Engineer: What surface does this antibody Fv cover on its target, the Ras-associating domain of Lachancea kluyveri adenylate cyclase?

The target sequence is: RRYAIRIFNIDDTFTTLSCTPNTTLQDMMPQLKRKFNVGQGSYQVSLKVGKLSKILRPTAKPILIQRRLLLLNGYLKSDPL

The starting Fv is: VH: EVQLVQSGAEVKKPGSSVKVSCKASGGSFEWSAFSWVRQAPGQGLEWMGGILVFFGSTNYAQKFQGRVTITADESTSTAYMELSSLRSEDTAVYYCARGDDLSRSFAASWGQGTLVTVSS VL: NFMLTQPHSVSESPGKTVTISCTRSSGSIGSNYVYWYQQRPGSAPTTVIYRNNKRPSGVPDRFSGSIDSSSNSASLTISGLKTEDEADYYCQSSDSSSDTDVFGGGTKLTVL

Folding the sequences together gives this model.
Amino acid sequence: RRYAIRIFNIDDTFTTLSCTPNTTLQDMMPQLKRKFNVGQGSYQVSLKVGKLSKILRPTAKPILIQRRLLLLNGYLKSDPL
Amino acid sequence: EVQLVQSGAEVKKPGSSVKVSCKASGGSFEWSAFSWVRQAPGQGLEWMGGILVFFGSTNYAQKFQGRVTITADESTSTAYMELSSLRSEDTAVYYCARGDDLSRSFAASWGQGTLVTVSS
Amino acid sequence: NFMLTQPHSVSESPGKTVTISCTRSSGSIGSNYVYWYQQRPGSAPTTVIYRNNKRPSGVPDRFSGSIDSSSNSASLTISGLKTEDEADYYCQSSDSSSDTDVFGGGTKLTVL
């Protein structure tokens, strides 16, 4: 099944990509470079949840991370809501 | 099946440091949280700090801020707690506890404890 | 920061019911989940109640947890007391303002 995910640029513009739970950031990178009209080079994608931040590895699977975050409060031993 | 196995007992001199390990098996280490809790002889449980493994995010009790460092190594599925500038009042059993997903439970399992004795 | 205050000890006869209180000193007890741990001498703690009132698998249904907002406290209730319930009991909750955890001082349960 395919899902939509929104990826933001540093200038707060964004693009929406269609992907599957097995799609990696590495798989998405060529399309991200095109949609943001960026040059050659290495780029990183980070996840931000409130004050928490993580630079994601190229092997990260954004849909699986999103599903996991719906189960986590971003805080251990805290109420999820 | 989630299990936590801690490193063995240690005898330390005042002013030194100790690093206790907590090897986890089962579940998803990346999506776990770990807490470190100590218990001095005849005393209650005292929370020292914890880590969200995925984010690498730590929080420490104010009492231990500056003396405690909690880390996690995903490649070995091991959490660590290091306490520096040891004093005799740091003599305690040190426990690790593993929390599950936010939607299920927290300290789902406890390690067996590691006795750290600080004596001059 | 807040404190969780428990009675130092409680006792009751086999077959009876005991309630162990856990009173939060500031902020609402309902702001964060309360957890209860049992610790027998020489053993690691085990969880008997999580998320205020839920039991992990293997914990008998004679253990129950509750929240009372009017007294700003949580309670662990053990009915049908058995001698094997003799242990120390700790409540725990989180302080969302500092992202830290707080344990109660512990309660020694004696079954006479």

Analyst: It covers a leucine-rich helical face, the neighbouring strands and a loop near the end of the domain. All structures and binding effects here are predictions, not measurements. H: and L: mark the antibody's heavy and light chains, and target residues have no prefix. Numbering is sequential along each chain, not by an antibody scheme.

At the start, H:Phe54 and H:Phe55 lie against the strands, H:Trp31, H:Asp101 and H:Leu102 meet the helical face, and L:Tyr33 touches Asp79.

Engineer: What does H:D101P, in CDR-H3, do in the first round?

Analyst: Predicted affinity rises, so this becomes the template, the best design so far and the base for further changes. The aspartate has a salt bridge to Arg68 and touches Leu72. Proline gives up the bridge, keeps Leu72 and adds Tyr75, which suggests that this patch suits a nonpolar side chain better than a charge.

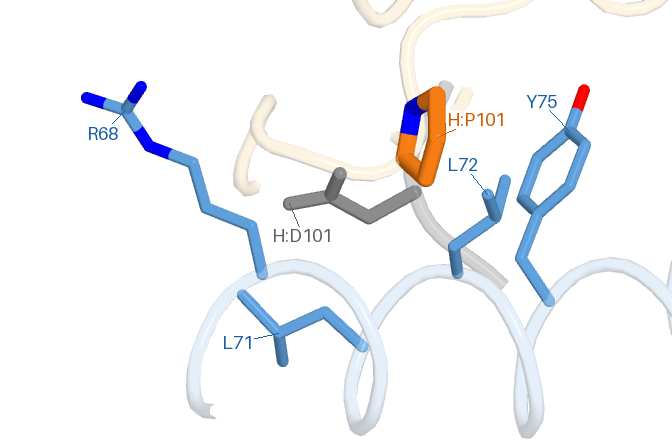
H:D101P is shown near Arg68, Leu72 and Tyr75, with the old side chain gray, the new one orange and target residues blue. Here and below, any dashes link polar atoms that lie close in one sampled model; a bond that most other predictions lack is treated as absent in the text.

Engineer: What about H:F55W, H:G99K and L:D99N together?

Analyst: The design ranks better, and all three carry forward. In CDR-H2, the larger tryptophan keeps Leu47, Val49, Leu52, Ser53 and Leu69 and extends to Lys54. Where glycine only grazes Tyr75, H:Lys99 reaches Leu81 and hydrogen-bonds to the Pro80 backbone. The light-chain position has no stable contact either way. The heavy-chain changes are likelier contributors, though neither is isolated.

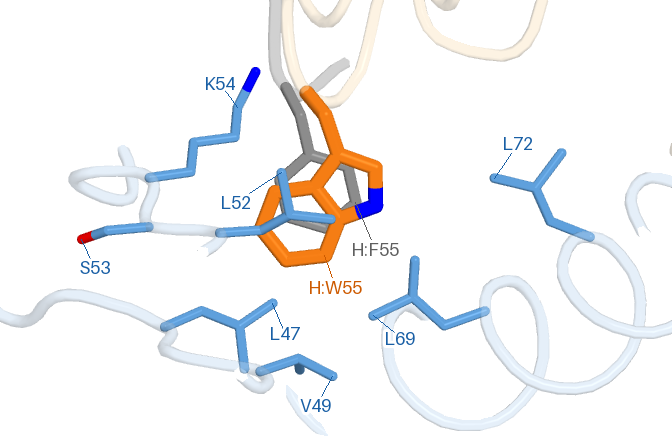
H:F55W is shown with Leu47, Val49, Leu52, Lys54 and Leu69.

Engineer: And H:L52M alone, in CDR-H2?

Analyst: It ranks about level, so the template stays. Leucine touches Leu72 and Leu76, while methionine keeps only Leu72. A new salt bridge between H:Glu30 and Arg57 may offset the lost packing.

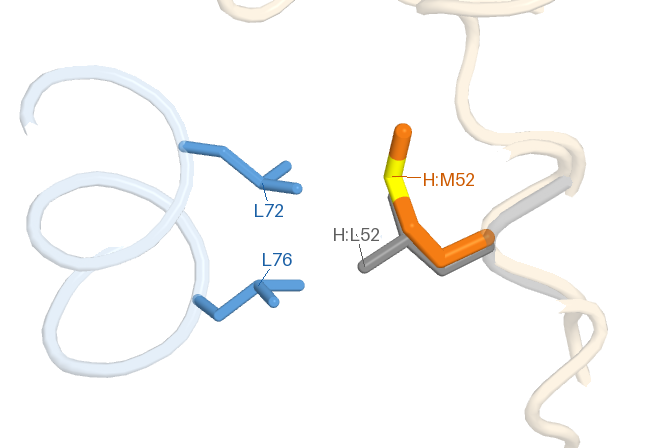
H:L52M is shown beside Leu72 and Leu76.

Engineer: How do H:W55F, H:K99G, H:P101F and H:S103G fare?

Analyst: Predicted affinity falls. Glycine loses the lysine's hold on Pro80 and Leu81, and H:Phe55 trades Leu47 and Leu69 for Leu72. H:Phe101 keeps the proline's partners, and H:Gly103 merely brushes Leu71. The two reversions plausibly account for the decline.

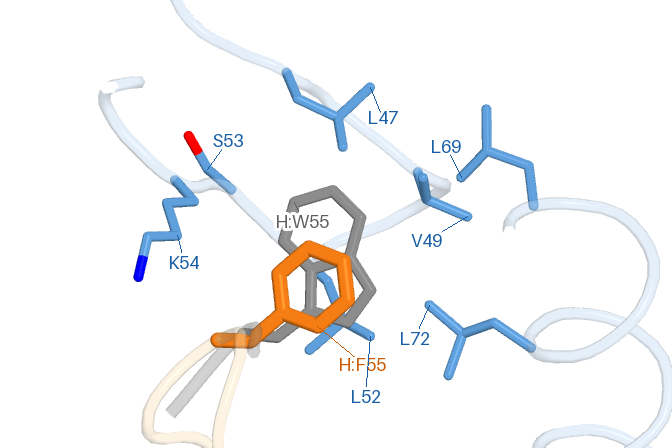
H:W55F is shown with Leu47, Leu52, Leu69 and Leu72.

Engineer: What comes of H:L52I, H:P101F, L:Y33N and L:T100S?

Analyst: This ranks slightly better and becomes the template. H:Ile52 adds Leu81 to Leu72 and Leu76, while H:Phe101 stays on Leu72 and Tyr75. In CDR-L1, asparagine keeps the tyrosine's backbone bond to Ser78, and its amide adds hydrogen bonds to Ser78 and Asp79. L:Ser100 has no lasting contact, and L:Asn32 loses its bond to Lys77. No single change can claim the small gain.

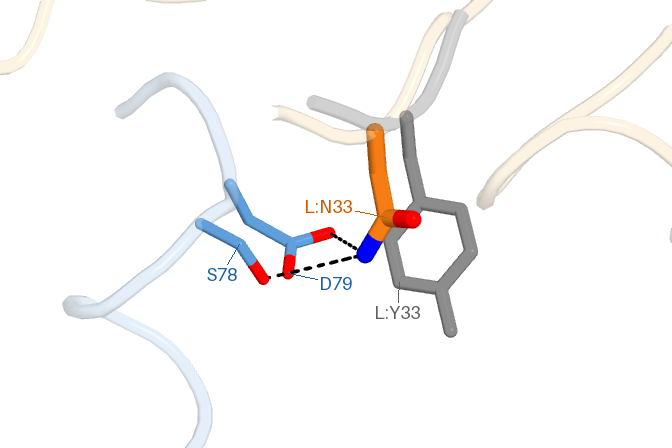
L:Y33N is shown beside Ser78 and Asp79.

Engineer: What happens with H:F101I, L:S31Q, L:Y35A and L:R51Y?

Analyst: The set ranks worse. Asp79 loses both its hydrogen bond from L:Tyr35 and its salt bridge from L:Arg51, a likely cost even though H:Lys99 now pairs with it. H:Ile101 retains Leu72 and Tyr75 and adds Leu71, while L:Gln31 gives up only a faint touch on Ser78.

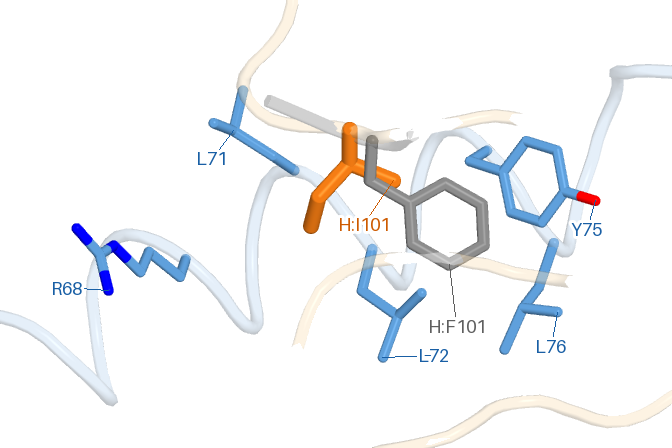
H:F101I is shown with Leu71, Leu72 and Tyr75.

Engineer: And H:I52L, H:W55F, H:F101I and L:N33Y?

Analyst: Predicted affinity hardly moves, and the template stands. H:Leu52 lets go of Leu76 and Leu81, H:Phe55 of Ser53 and Lys54, and L:Tyr33 lacks the asparagine's side-chain hydrogen bonds. New packing may compensate, with H:Phe55 reaching Leu72 and H:Ile101 reaching Leu71.

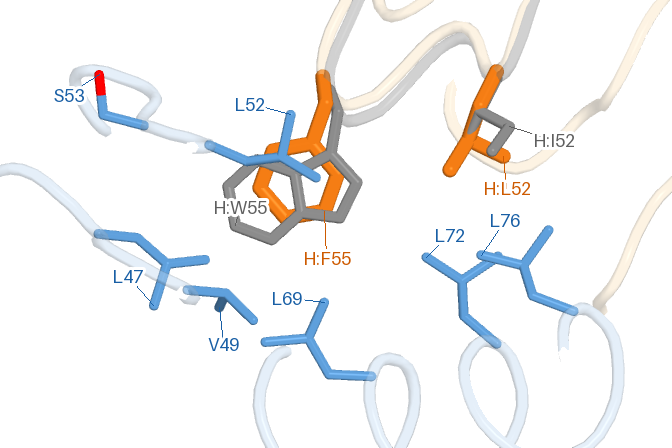
H:W55F and H:I52L are shown with Leu47, Val49, Leu72 and Leu76.

Engineer: Where do H:W55S, H:K99Y, H:F101S and H:L102Q land?

Analyst: They rank far worse. The antibody cannot be placed reliably, so there are no new contacts to read. In the template these positions cover the strands, Arg68, Leu72, Tyr75 and the end loop. Making three hydrophobic side chains polar probably strips away too much packing.

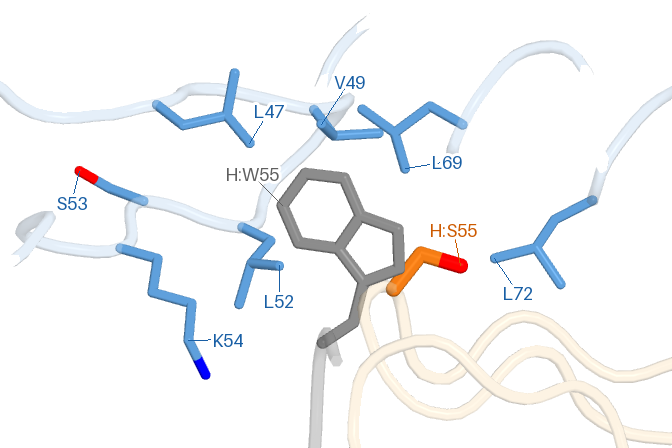
H:W55S is shown with Leu47, Val49, Leu52 and Leu69.

Engineer: What of H:S57N, H:K99L, H:F101P and L:D101E?

Analyst: Here predicted affinity falls. H:Leu99 still touches Tyr75 but cannot make the lysine's hydrogen bonds to it or to the backbone of Pro80 and Leu81. H:Pro101 loses Tyr75. These look the likelier causes, since L:Glu101 preserves the aspartate's contacts and H:Ser57 has little contact to lose.

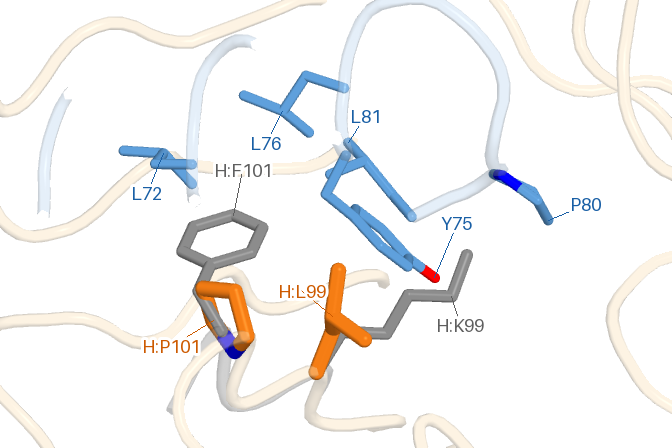
H:K99L and H:F101P are shown with Leu72, Tyr75, Pro80 and Leu81.

Engineer: How does a round with H:W55F, H:F106L and L:N33Y compare?

Analyst: It roughly ties with the template and is not kept. H:Phe55 covers all the tryptophan's partners plus Leu72, and H:Leu106 still meets Tyr75. L:Tyr33 rests on Ser78 and Asp79 without side-chain hydrogen bonds. Neither H:Trp55 nor L:Asn33 appears indispensable.

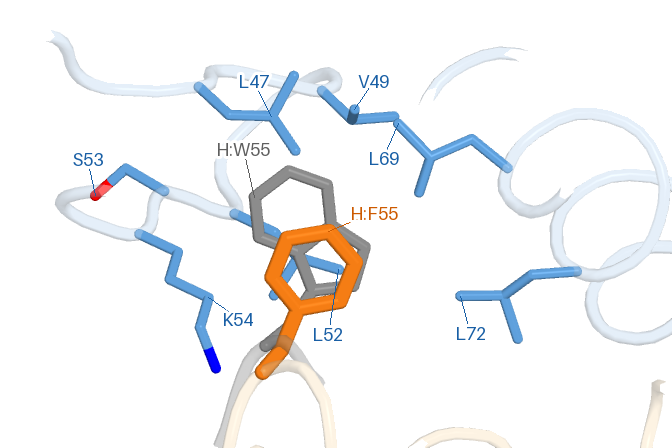
H:W55F is shown with Val49, Ser53, Lys54 and Leu72.

Engineer: What does H:S105D do by itself?

Analyst: The ranking is essentially unchanged, and so is the template. Neither serine nor aspartate steadily contacts the target from this CDR-H3 position, so the added charge seems to find no partner.

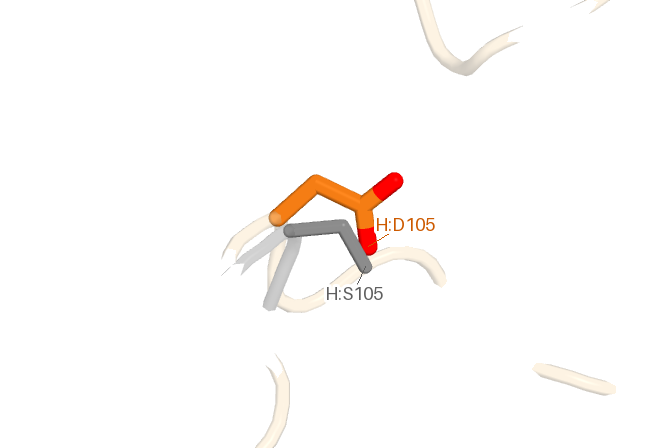
H:S105D is shown with no target residue near enough to draw.

Engineer: And H:R104P, H:F106I and L:S98I?

Analyst: Predicted affinity rises, and all three join the template. The contacts don't explain it: isoleucine meets Tyr75 as phenylalanine does, and the other two positions make no steady contact before or after. Proline might stiffen CDR-H3 in a useful shape, but that is conjecture.

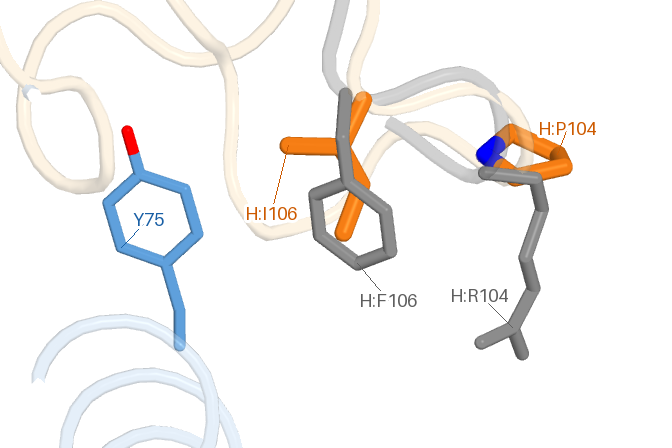
H:F106I and H:R104P are shown with Tyr75.

Engineer: What follows from H:I52L, H:W55F and L:D101N?

Analyst: That combination ranks worse. H:Leu52 keeps Leu76 but leaves Leu72 and Leu81. H:Phe55 holds its patch, though neighbouring H:Phe54 comes off Ile65 and Leu69. In CDR-L3, L:Asn101 has the aspartate's contacts without its charge. Either thinner packing or the missing charge could matter.

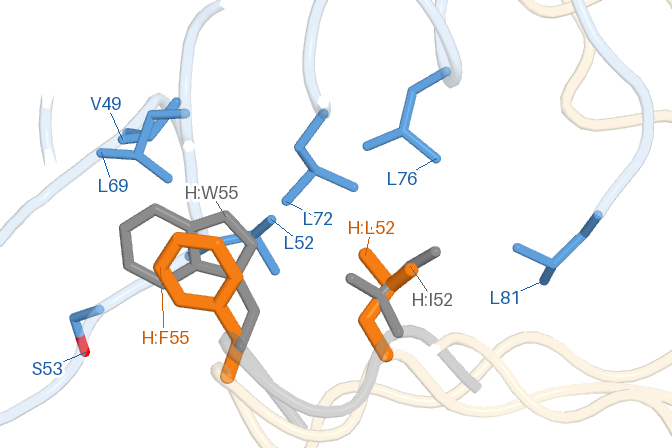
H:W55F and H:I52L are shown with Leu69, Leu72, Leu76 and Leu81.

Engineer: How about H:S35I, H:W55F and L:S93F?

Analyst: Predicted affinity falls sharply. In CDR-H1, isoleucine replaces the serine's hydrogen bond to the Leu81 backbone with simple packing. H:Phe55 loses Ser53 and Lys54, and L:Phe93, like the serine, only skims Pro80. Because H:W55F is tolerated in some other rounds, added bulk near the end loop is the stronger suspect.

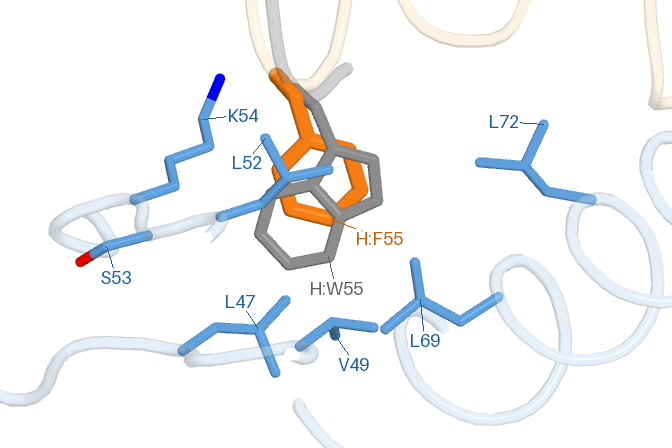
H:W55F is shown with Leu47, Ser53, Lys54 and Leu69.

Engineer: What do H:K99I, L:N33K and L:D101M give?

Analyst: They give a design that ranks worse. H:Ile99 and L:Met101 lose the hydrogen bonds their predecessors make to the end loop's backbone and scarcely reach the target. L:Lys33 keeps the backbone bond to Ser78 but not the side-chain bonds. Weakening this polar network from several sides probably explains the result.

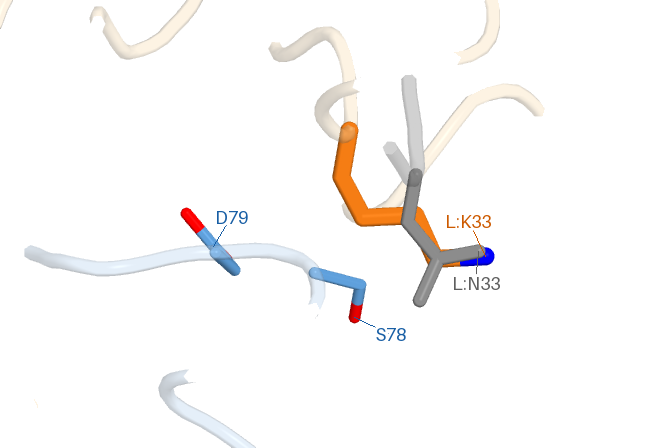
L:N33K is shown beside Ser78 and Asp79.

Engineer: And H:I52L, L:S94Y and L:D101N?

Analyst: Predicted affinity falls with these. L:Tyr94 adds Leu81 to its Pro80 contact, but H:Leu52 leaves Leu76 and L:Asn101 retains only its bond to the Leu81 backbone. H:Ser35 loses its bond to Leu81 and H:Lys99 its bond to Pro80, perhaps because the tyrosine nudges the loop.

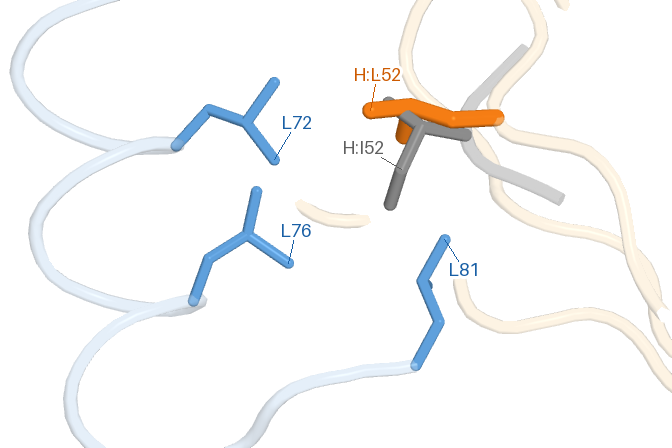
H:I52L is shown with Leu72, Leu76 and Leu81.

Engineer: What is the result of H:S35Y, H:F54D, L:R51Y and L:S94W?

Analyst: It ranks far worse, with no trustworthy model of the complex. Judging from the old contacts, aspartate puts a charge where H:Phe54 lies against Leu47, Ile65 and Leu69. The salt bridge to Asp79 is also removed, and large rings replace serines beside Pro80 and Leu81. Any of these could contribute.

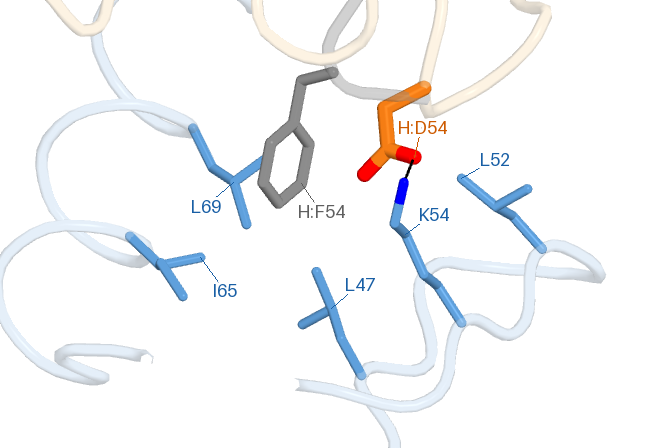
H:F54D is shown with Leu47, Lys54, Ile65 and Leu69.

Engineer: How do H:S57R, H:K99I, H:I106L and L:S93L turn out?

Analyst: They rank about the same, leaving the template in place. H:Ile99 touches Tyr75 but loses Leu81 and the lysine's hydrogen bonds. H:Leu106 stays on Tyr75, while H:Arg57 and L:Leu93 make little or no contact. New contacts from H:Trp47 to Leu81 and L:Asn32 to Ser78 may compensate, so the lysine is replaceable in this setting.

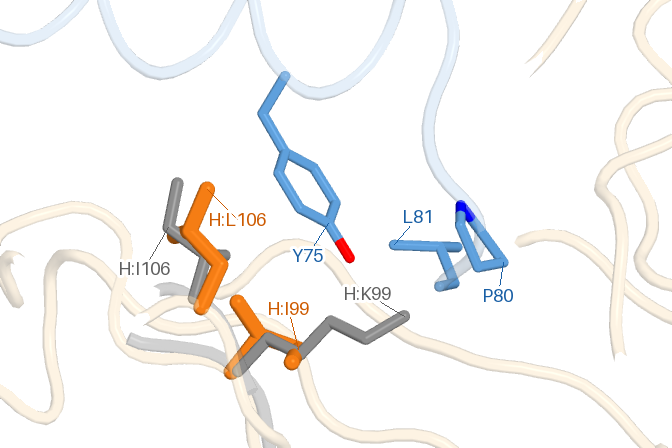
H:K99I and H:I106L are shown with Tyr75, Pro80 and Leu81.

Engineer: Which design is best overall?

Analyst: The template from round twelve, which ranks far better than the start and has a confidently predicted interface. It carries H:L52I, H:F55W, H:G99K, H:D101F, H:R104P, H:F106I, L:Y33N, L:S98I, L:D99N and L:T100S.

Its sequence is: VH: EVQLVQSGAEVKKPGSSVKVSCKASGGSFEWSAFSWVRQAPGQGLEWMGGIIVFWGSTNYAQKFQGRVTITADESTSTAYMELSSLRSEDTAVYYCARKDFLSPSIAASWGQGTLVTVSS VL: NFMLTQPHSVSESPGKTVTISCTRSSGSIGSNNVYWYQQRPGSAPTTVIYRNNKRPSGVPDRFSGSIDSSSNSASLTISGLKTEDEADYYCQSSDSSINSDVFGGGTKLTVL

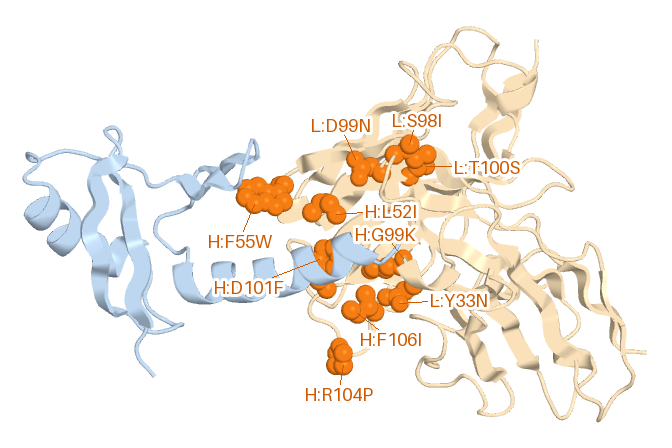
The whole final complex is shown with the target pale blue, the binder pale orange and side chains that differ from the start as orange spheres.

Engineer: So what does this target want from a binder?

Analyst: The predictions favor hydrophobic cover over the strands and helical face. That means aromatics at H:Trp31, H:Phe54 and H:Trp55, with phenylalanine sometimes serving for the last, and nonpolar side chains at H:Ile52, H:Phe101 and H:Ile106 around Leu72, Tyr75 and Leu76.

From Ser78 to Leu81 they favor polar partners: L:Asn33, L:Tyr35 and L:Arg51 around Asp79, and H:Ser35, H:Lys99 and L:Asp101 along the backbone. L:Asn33 and H:Lys99 can be replaced in some combinations, whereas every design that changes L:Asp101 ranks worse.

They disfavor polar replacements in the hydrophobic patch, removing Asp79's partners, and bulk in place of H:Ser35 or L:Ser94. Most of this rests on grouped changes, so the predicted preferences are firmer for each region than for any single residue.